# Antibody Fv variants against the tail terminator

Target, the tail terminator: MNYFGESPAAQPVLVAVLKAGFAQRGDAAHVGTKFKEGRCVRISRTSGDDTFATDTAGFLFECYDPSEAEAERLAIRVDRILKEARGQLFAGGYITGWSKTSGPVNFPDPATNLPRFQLTGDVTLLIR

Starting Fv, numbered sequentially along each chain: VH: QITLKESGPTLVKPTQTLTLTCTFSGFSLSDVRFAISWIRQPPGKALEWLASIDFIDNKQYNPSLKSRLTVTKDTSKNQVVLTMTNMDPVDTATYYCARWYQTADDYWGQGTLVTVSS VL: DIQMTQSPSSLSTSVGDRVTITCRASQDIYRYVAWYQQKPGKAPKLLIYDASKLQSGVASRFSGSGSGTDFTFTISSLQPEDVATYFCQQGFLPPYTFGQGTKLEIK

Structure prediction before any mutation:
Amino acid sequence: MNYFGESPAAQPVLVAVLKAGFAQRGDAAHVGTKFKEGRCVRISRTSGDDTFATDTAGFLFECYDPSEAEAERLAIRVDRILKEARGQLFAGGYITGWSKTSGPVNFPDPATNLPRFQLTGDVTLLIR
Amino acid sequence: QITLKESGPTLVKPTQTLTLTCTFSGFSLSDVRFAISWIRQPPGKALEWLASIDFIDNKQYNPSLKSRLTVTKDTSKNQVVLTMTNMDPVDTATYYCARWYQTADDYWGQGTLVTVSS
Amino acid sequence: DIQMTQSPSSLSTSVGDRVTITCRASQDIYRYVAWYQQKPGKAPKLLIYDASKLQSGVASRFSGSGSGTDFTFTISSLQPEDVATYFCQQGFLPPYTFGQGTKLEIK
């Protein structure tokens, strides 16, 4: 398949999925690739390469909140949103699989002085 | 040859429900790649995205209009139906259906003007 | 909702001139911008997708660039048949909002 001539990047799809999932739940968490003080999820790619058929890539999700209990709940919510996102079209791609590989793990961030829970996992996208 | 065509009433009274059908050919909603979008354009004004429906019946609606909109499909007939309740004169517009592919509407119907007046 | 602010609202120029139209998104939309041409009484026609990719069958004088929040649409040498209104659309998050349009005319 050669619509647009390029595979969709996995990271924009994940950002869109989480933003939509938080909006659906009335959660004001910020989602992006850069830290934002307060309640936020920072997404980082840890592994994997795109292919024409599918893209399976590893990601780190850093879940921040001024409350340690809320940072943990945010991490659990991220996992739930990703589990439920299968088959939803965002940003030109579908998430077809999510497999958590670690977490949520309590890992405070000394640079921000905010509570932080982390989780990692593999995302599979349908690229066509 | 990809085509889409909107059909339905061209005149609707205030408070009535509008029902429009998009009939398309040259592709199918059984294909994971495609969705059908509904977009409207009031005379002389900007386009406004209304709703979409994809191959697994995933539906998305413009939040400002969500309580008034319903989209459904019949994949075997290559049809998608938009229903919009409680019509008002401000809803007068040309209504389009279009094929959504990844991040853009790549093929559009000719549009149908719907006038809402007493 | 993601706002798409398009400028200018109208533009009058001469055949052969270079035309530039811009769109600014209220948040990062990566490269998920499309540009459409709409002639009076007609449906929009897709010209550019993913900010810079030319749709099949579209003349090479049309181009696009940008990423993040700032996007540019260019006609390298204006032709008489390019008289139309041009719209940008973000394709990142629903509702997939459109810019207000730029009406292009020839002097």
């Amino acid at each position: 398949m050669n619509y647009f001539g390029e595979s969709p990047a996995a990271q924009p799809v994940l950002v869109a999925v989480l933003k939509a999932g938080f909006a659906q739940r009335g959660d004001a968490a910020h989602v992006g690739t850069k830290f934002k003080e307060g309640r936020c999820v920072r997404i980082s790619r840890t592994s994997g390469d795109d292919t024409f058929a599918t893209d399976t890539a590893g990601f780190l999700f850093e879940c921040y909140d001024p409350s340690e209990a809320e940072a943990e709940r945010l991490a659990i919510r991220v996992d739930r949103i990703l589990k439920e996102a299968r088959g939803q079209l965002f940003a030109g791609g579908y998430i077809t699989g999510w497999s958590k590989t670690s977490g949520p793990v309590n890992f405070p961030d000394p640079a921000t002085n905010l509570p932080r829970f982390q989780l990692t996992g593999d995302v599979t996208l349908l690229i066509r | 040859q990809i085509t889409l065509k909107e059909s339905g009433p061209t005149l609707v009274k205030p408070t009535q429900t509008l029902t429009l059908t998009c009939t398309f050919s040259g592709f199918s909603l059984s294909d994971v790649r495609f969705a059908i979008s509904w977009i409207r354009q009031p005379p002389g004004k900007a386009l406004e995205w209304l709703a979409s429906i994809d191959f697994i019946d995933n539906k998305q609606y413009n939040p400002s209009l969500k309580s008034r909109l319903t989209v459904t499909k019949d994949t075997s007939k290559n049809q998608v139906v938009l229903t919009m309740t409680n019509m008002d004169p401000v809803d007068t517009a040309t209504y389009y259906c279009a094929r959504w592919y990844q991040t853009a509407d790549d093929y559009w119907g000719q549009g149908t003007l719907v006038t809402v007046s007493s | 909702d993601i706002q798409m602010t398009q400028s200018p609202s109208s533009l009058s120029t001469s055949v052969g001139d270079r035309v530039t139209i811009t769109c600014r998104a209220s948040q990062d939309i990566y490269r998920y911008v499309a540009w459409y041409q709409q002639k009076p009484g007609k449906a929009p026609k897709l010209l550019i997708y993913d900010a810079s990719k030319l749709q099949s069958g579209v003349a090479s004088r049309f181009s696009g660039s940008g990423s993040g929040t700032d996007f540019t649409f260019t006609i390298s040498s204006l032709q008489p048949e390019d008289v139309a209104t041009y719209f940008c659309q973000q394709g990142f998050l629903p509702p997939y909002t459109f810019g207000q349009g730029t009406k292009l005319e020839i002097k």

Every structure and effect described here comes from a computational prediction of the interface, and none has been confirmed by experiment.

## CDR-H2 and the light-chain loops

Q: What does heavy-chain Phe55→Thr / light-chain Leu93→Glu do to the starting design?

A: The pair is predicted to diminish binding, so the starting design remains the current lead. There, heavy-chain Phe55 rests against target Tyr94, and light-chain Leu93 lies on Ala16 and Lys19 of a target helix. The mutant cannot be placed reliably, so its contacts are unknown. Both changes swap a hydrophobic side chain for a polar one, and either could cost packing.

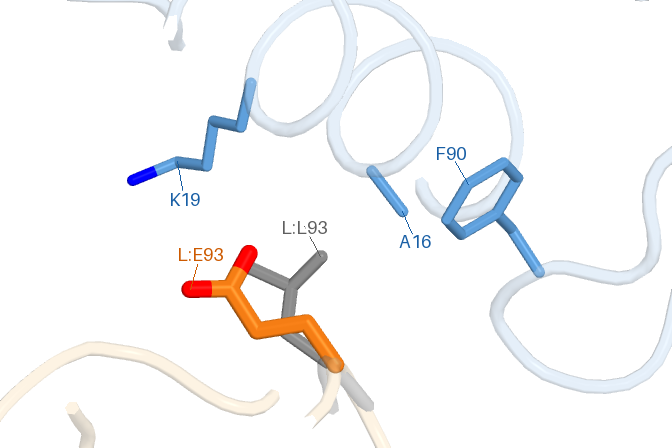
Light-chain Leu93→Glu is overlaid on the earlier design's pose, with the old side chain gray, the new one orange, and target Ala16, Lys19 and Phe90 blue. Dashes in these pictures mark polar contacts in a single prediction; some don't hold up in repeat predictions, and the text doesn't count them.

Q: How does light-chain Tyr32→His / Leu93→Tyr fare?

A: Predicted binding diminishes, and neither change is kept. In the current lead, light-chain Tyr32 touches target Pro12 and Ala91 and hydrogen-bonds to the Ala91 backbone. Histidine may be too short or polar for that role, while tyrosine at position 93 brings extra bulk to the helix. With no dependable model of this complex, the two effects cannot be separated.

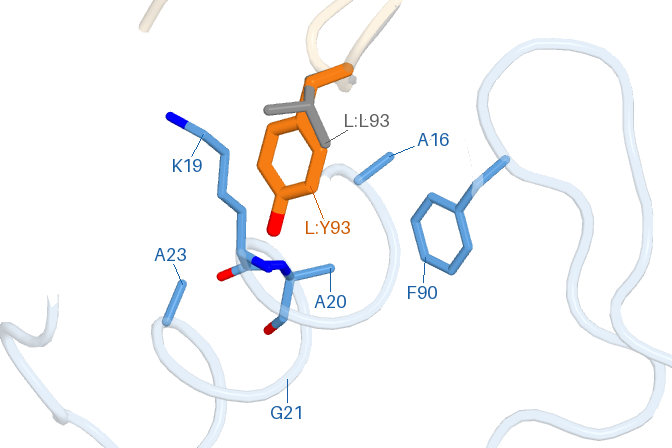
Light-chain Leu93→Tyr is overlaid on the earlier design's pose near target Ala16, Lys19, Ala20 and Phe90.

Q: What follows from heavy-chain Gln60→Arg?

A: This change is predicted to boost binding, and the mutant becomes the current lead. The glutamine, in CDR-H2, only grazes target Leu89 and Phe90. Arginine hydrogen-bonds to the Leu89 backbone and lies against Phe90. Its greater reach probably explains the gain, since it offers both a hydrogen-bond donor at its tip and a surface for the ring to rest on.

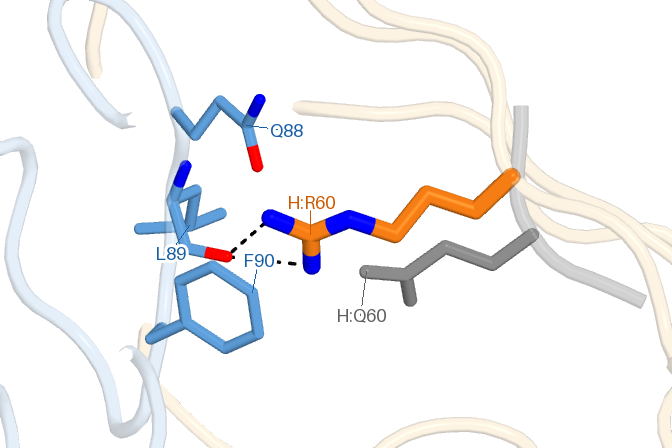
Heavy-chain Gln60→Arg is shown beside target Gln88, Leu89 and Phe90.

Q: What is the effect of heavy-chain Phe55→Tyr / light-chain Phe92→Tyr?

A: Binding is predicted to diminish sharply, and the current lead stands. Each change adds only a hydroxyl, yet no trustworthy pose emerges. Light-chain Phe92 normally sits among target Pro12, Val15, Ala16 and Ala91, a nonpolar patch where a buried hydroxyl might lack a partner. That is a plausible cause, but the heavy-chain change beside target Tyr94 could also contribute.

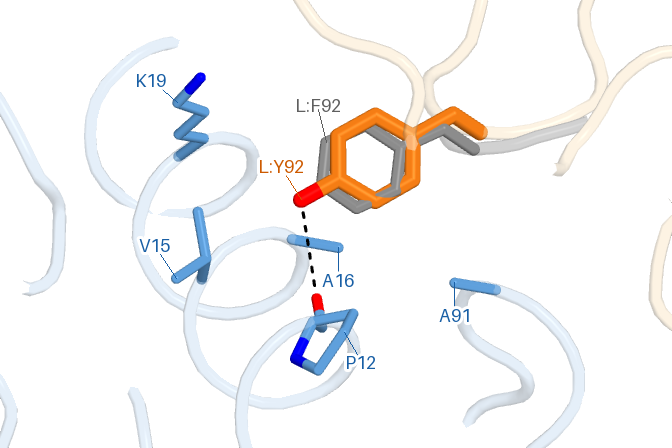
Light-chain Phe92→Tyr appears with target Pro12, Val15, Ala16, Lys19 and Ala91.

Q: How does light-chain Tyr30→Trp compare with the current lead?

A: It boosts predicted binding and is carried forward. Both residues at this CDR-L1 position contact target Pro12 and Val15, and the broader indole ring may cover them better. The pose also shifts, bringing heavy-chain Val32 against target Arg128 and heavy-chain Tyr101 against target Phe4, so the benefit need not be entirely local.

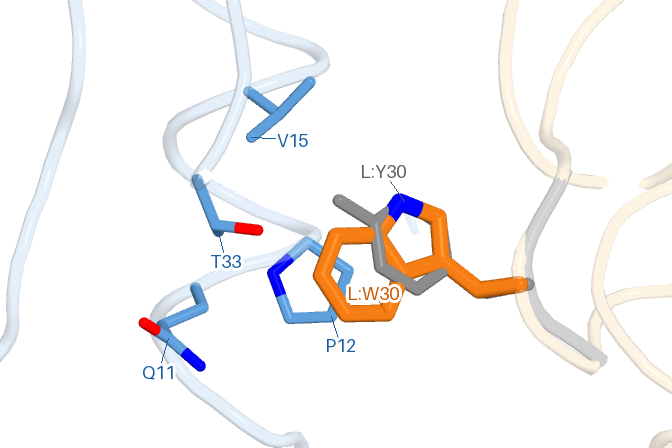
Light-chain Tyr30→Trp is drawn with target Gln11, Pro12, Val15 and Thr33.

Q: What happens with heavy-chain Phe34→Tyr / light-chain Leu93→Tyr?

A: Predicted binding is essentially unchanged, and the pair is not adopted. Heavy-chain position 34 has no lasting target contact with either ring. Light-chain Tyr93 keeps leucine's contacts with target Ala16, Lys19 and Phe90, and adds packing and a backbone hydrogen bond at Ala20.

Elsewhere, the newly gained contacts of heavy-chain Val32 and Tyr101 disappear, as does that of light-chain Phe92 with target Ala91, so gains and losses may cancel. Tolerance of Tyr93 here suggests that light-chain His32 was the greater burden earlier, although the backgrounds differ.

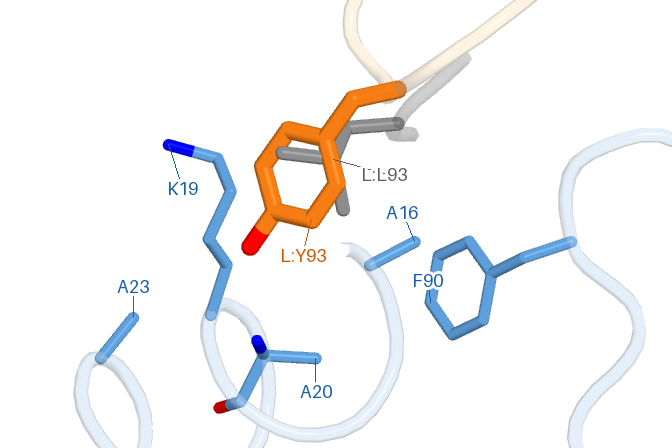
Light-chain Leu93→Tyr is shown with target Ala16, Lys19, Ala20, Ala23 and Phe90.

## Around the heavy-chain loops

Q: Where does heavy-chain Gln102→Ala / light-chain Arg31→Lys rank?

A: The mutant is predicted to boost binding, and both changes enter the current lead. Heavy-chain Gln102, in CDR-H3, leans on target Phe4, whereas alanine merely brushes target Gly92. Light-chain position 31 makes no consistent contact before or after. Heavy-chain Asp54 also loses a hydrogen bond to target Tyr94, and heavy-chain Tyr101 leaves Phe4. These contacts do not explain the gain, and neither change can be credited alone.

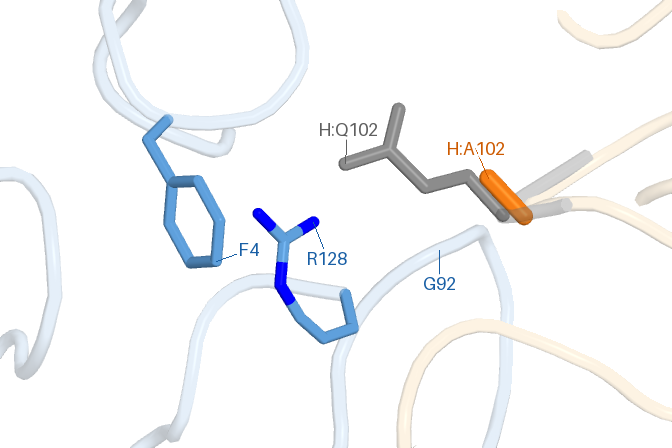
Heavy-chain Gln102→Ala appears with target Phe4, Gly92 and Arg128.

Q: What does heavy-chain Val32→Gln / Thr103→His do?

A: It greatly diminishes predicted binding and is set aside. In the current lead, heavy-chain Val32 only skims target Leu126, while heavy-chain Thr103 sits against target Ala91. Both replacements are larger and might crowd the interface, but the mutant has no reliable pose in which to check this.

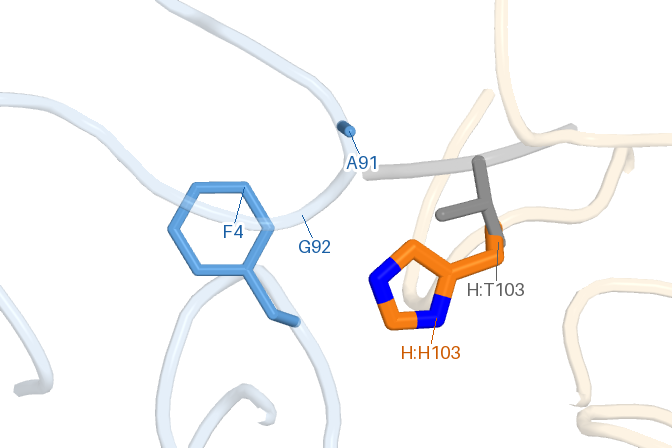
Heavy-chain Thr103→His is drawn near target Phe4, Ala91 and Gly92.

Q: How does heavy-chain Ile56→Lys turn out?

A: A boost in binding is predicted, so the lysine is kept. Isoleucine at this CDR-H2 position presses against target Gly87, while lysine makes only glancing contact with Gly87 and Tyr94. Light-chain Leu93 and Pro94 also lose their packing with target Phe90. Lysine may suit a partly exposed site, but the contacts offer no clear reason for the improvement.

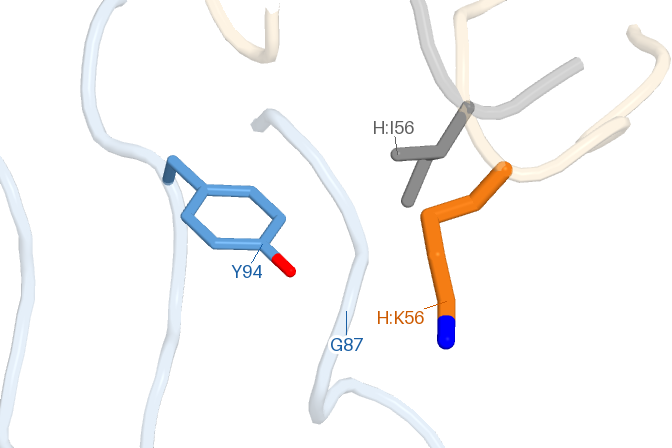
Heavy-chain Ile56→Lys is shown beside target Gly87 and Tyr94.

## The CDR3 loops and their neighbours

Q: What is the result of light-chain Leu93→Asp?

A: Predicted binding diminishes steeply, and leucine stays. It spans Ala16, Lys19 and Ala20 on the target helix. Aspartate trades that packing for a salt bridge to Lys19, and heavy-chain Arg60 comes away from target Phe90.

The charge pair apparently cannot repay the lost cover over the alanines and the lysine's hydrocarbon stem. This reading also fits the earlier loss with glutamate and the tolerance of tyrosine in one pairing.

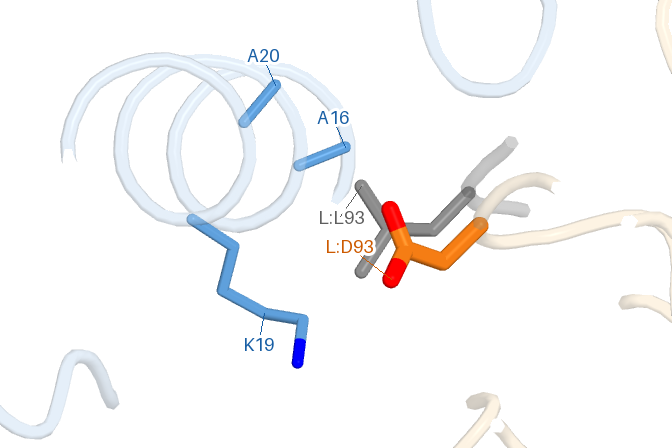
Light-chain Leu93→Asp appears with target Ala16, Lys19 and Ala20.

Q: How does heavy-chain Thr103→Asn fare?

A: The change is predicted to diminish binding and is dropped. In the current lead, the threonine hydrogen-bonds to target Arg128. Asparagine bonds to the backbone of target Gly92 instead, and light-chain Tyr32 regains its bond to the target Ala91 backbone. These new bonds seem not to compensate. A preference for threonine's compact, branched shape would fit both this mutant and the one carrying histidine here.

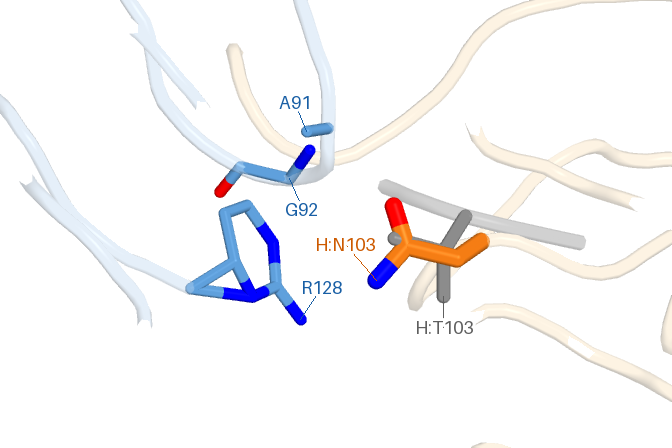
Heavy-chain Thr103→Asn is drawn with target Ala91, Gly92 and Arg128.

Q: What comes of heavy-chain Tyr101→Lys / light-chain Phe92→Met?

A: Together they are predicted to diminish binding severely, leaving the current lead in place. Heavy-chain Tyr101 has only marginal contact with target Arg128, whereas light-chain Phe92 fills the patch formed by target Pro12, Val15, Ala16 and Ala91. The mutant yields no credible pose. Flexible methionine may fill the patch less well than a flat ring, and lysine may be repelled by Arg128.

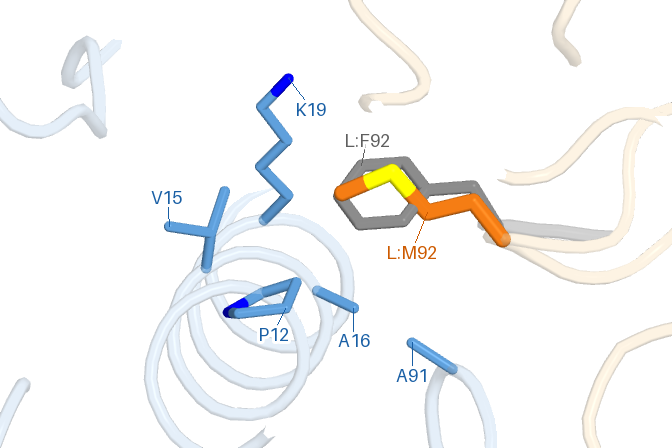
Light-chain Phe92→Met is shown among target Pro12, Val15, Ala16, Lys19 and Ala91.

Q: What is the effect of light-chain Tyr32→Phe?

A: Predicted binding holds about level, and tyrosine is retained. Either ring rests on target Pro12 and Ala91, which suggests that the ring matters more than its hydroxyl. The mutant also gains packing of heavy-chain Ala104 on target Met1 and of light-chain Tyr49 on target Tyr3, plus a hydrogen bond from light-chain Gln55 to the Met1 backbone, with no clear net benefit.

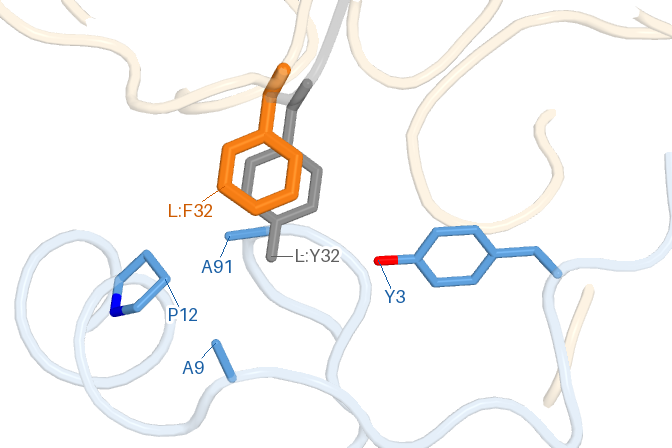
Light-chain Tyr32→Phe appears with target Tyr3, Ala9, Pro12 and Ala91.

Q: How does heavy-chain Phe34→Val / light-chain Gly91→Ser compare?

A: This pair is predicted to boost binding and joins the current lead. Heavy-chain position 34 still has no persistent target contact, and light-chain position 91 only grazes target Ala91 as either residue. Elsewhere, light-chain Tyr32 hydrogen-bonds to the target Ala91 backbone and light-chain Asp50 to target Tyr3, while heavy-chain Phe55 leaves target Tyr94. The effect is probably indirect, perhaps through how the loops settle, and could stem from either change.

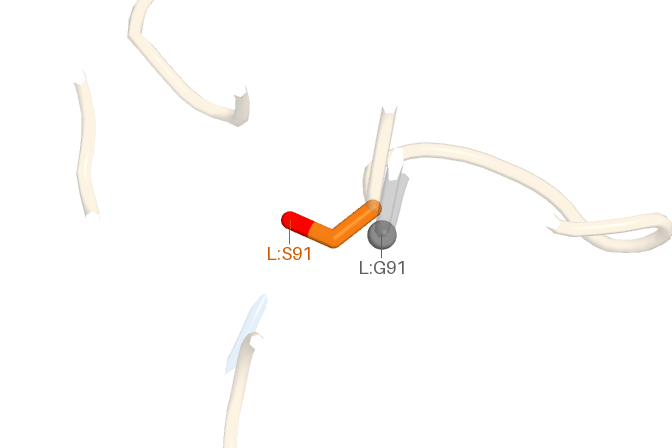
Light-chain Gly91→Ser is shown with no target residue near enough to draw.

## The whole interface

The best design carries heavy-chain Phe34→Val / Ile56→Lys / Gln60→Arg / Gln102→Ala and light-chain Tyr30→Trp / Arg31→Lys / Gly91→Ser. Its interface is modelled with confidence, and its predicted binding is far better than that of the starting design.

Its sequence is: VH: QITLKESGPTLVKPTQTLTLTCTFSGFSLSDVRVAISWIRQPPGKALEWLASIDFKDNKRYNPSLKSRLTVTKDTSKNQVVLTMTNMDPVDTATYYCARWYATADDYWGQGTLVTVSS VL: DIQMTQSPSSLSTSVGDRVTITCRASQDIWKYVAWYQQKPGKAPKLLIYDASKLQSGVASRFSGSGSGTDFTFTISSLQPEDVATYFCQQSFLPPYTFGQGTKLEIK

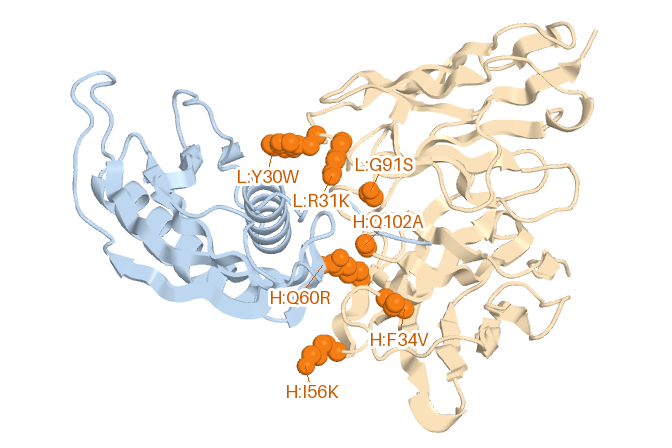
The whole complex is shown with the target pale blue, the binder pale orange, and side chains that differ from the start as orange spheres.

The predictions favor a hydrophobic light-chain surface over the target helix and neighbouring Ala91. That means tryptophan at position 30 against target Pro12 and Val15, tyrosine or phenylalanine at 32, phenylalanine at 92, and leucine at 93 across target Ala16, Lys19 and Ala20. The case for Phe92 rests on its contacts and on paired changes only.

On the heavy chain, they favor arginine at 60 to reach the target Leu89 backbone and Phe90, lysine over isoleucine at 56, and a compact threonine at 103. In the best design, heavy-chain Val32, Arg33 and Asn58 also meet target Tyr94, Leu89 and Gly87, respectively. The target's Met1 and Tyr3 are held between heavy-chain Tyr101 and Ala102 and light-chain Tyr49, Asp50 and Gln55.

The predictions argue against an acidic residue at light-chain 93 and, less directly, against replacing light-chain Phe92 or enlarging heavy-chain Thr103. Along this target's helix, they favor keeping nonpolar packing over trading it for a salt bridge.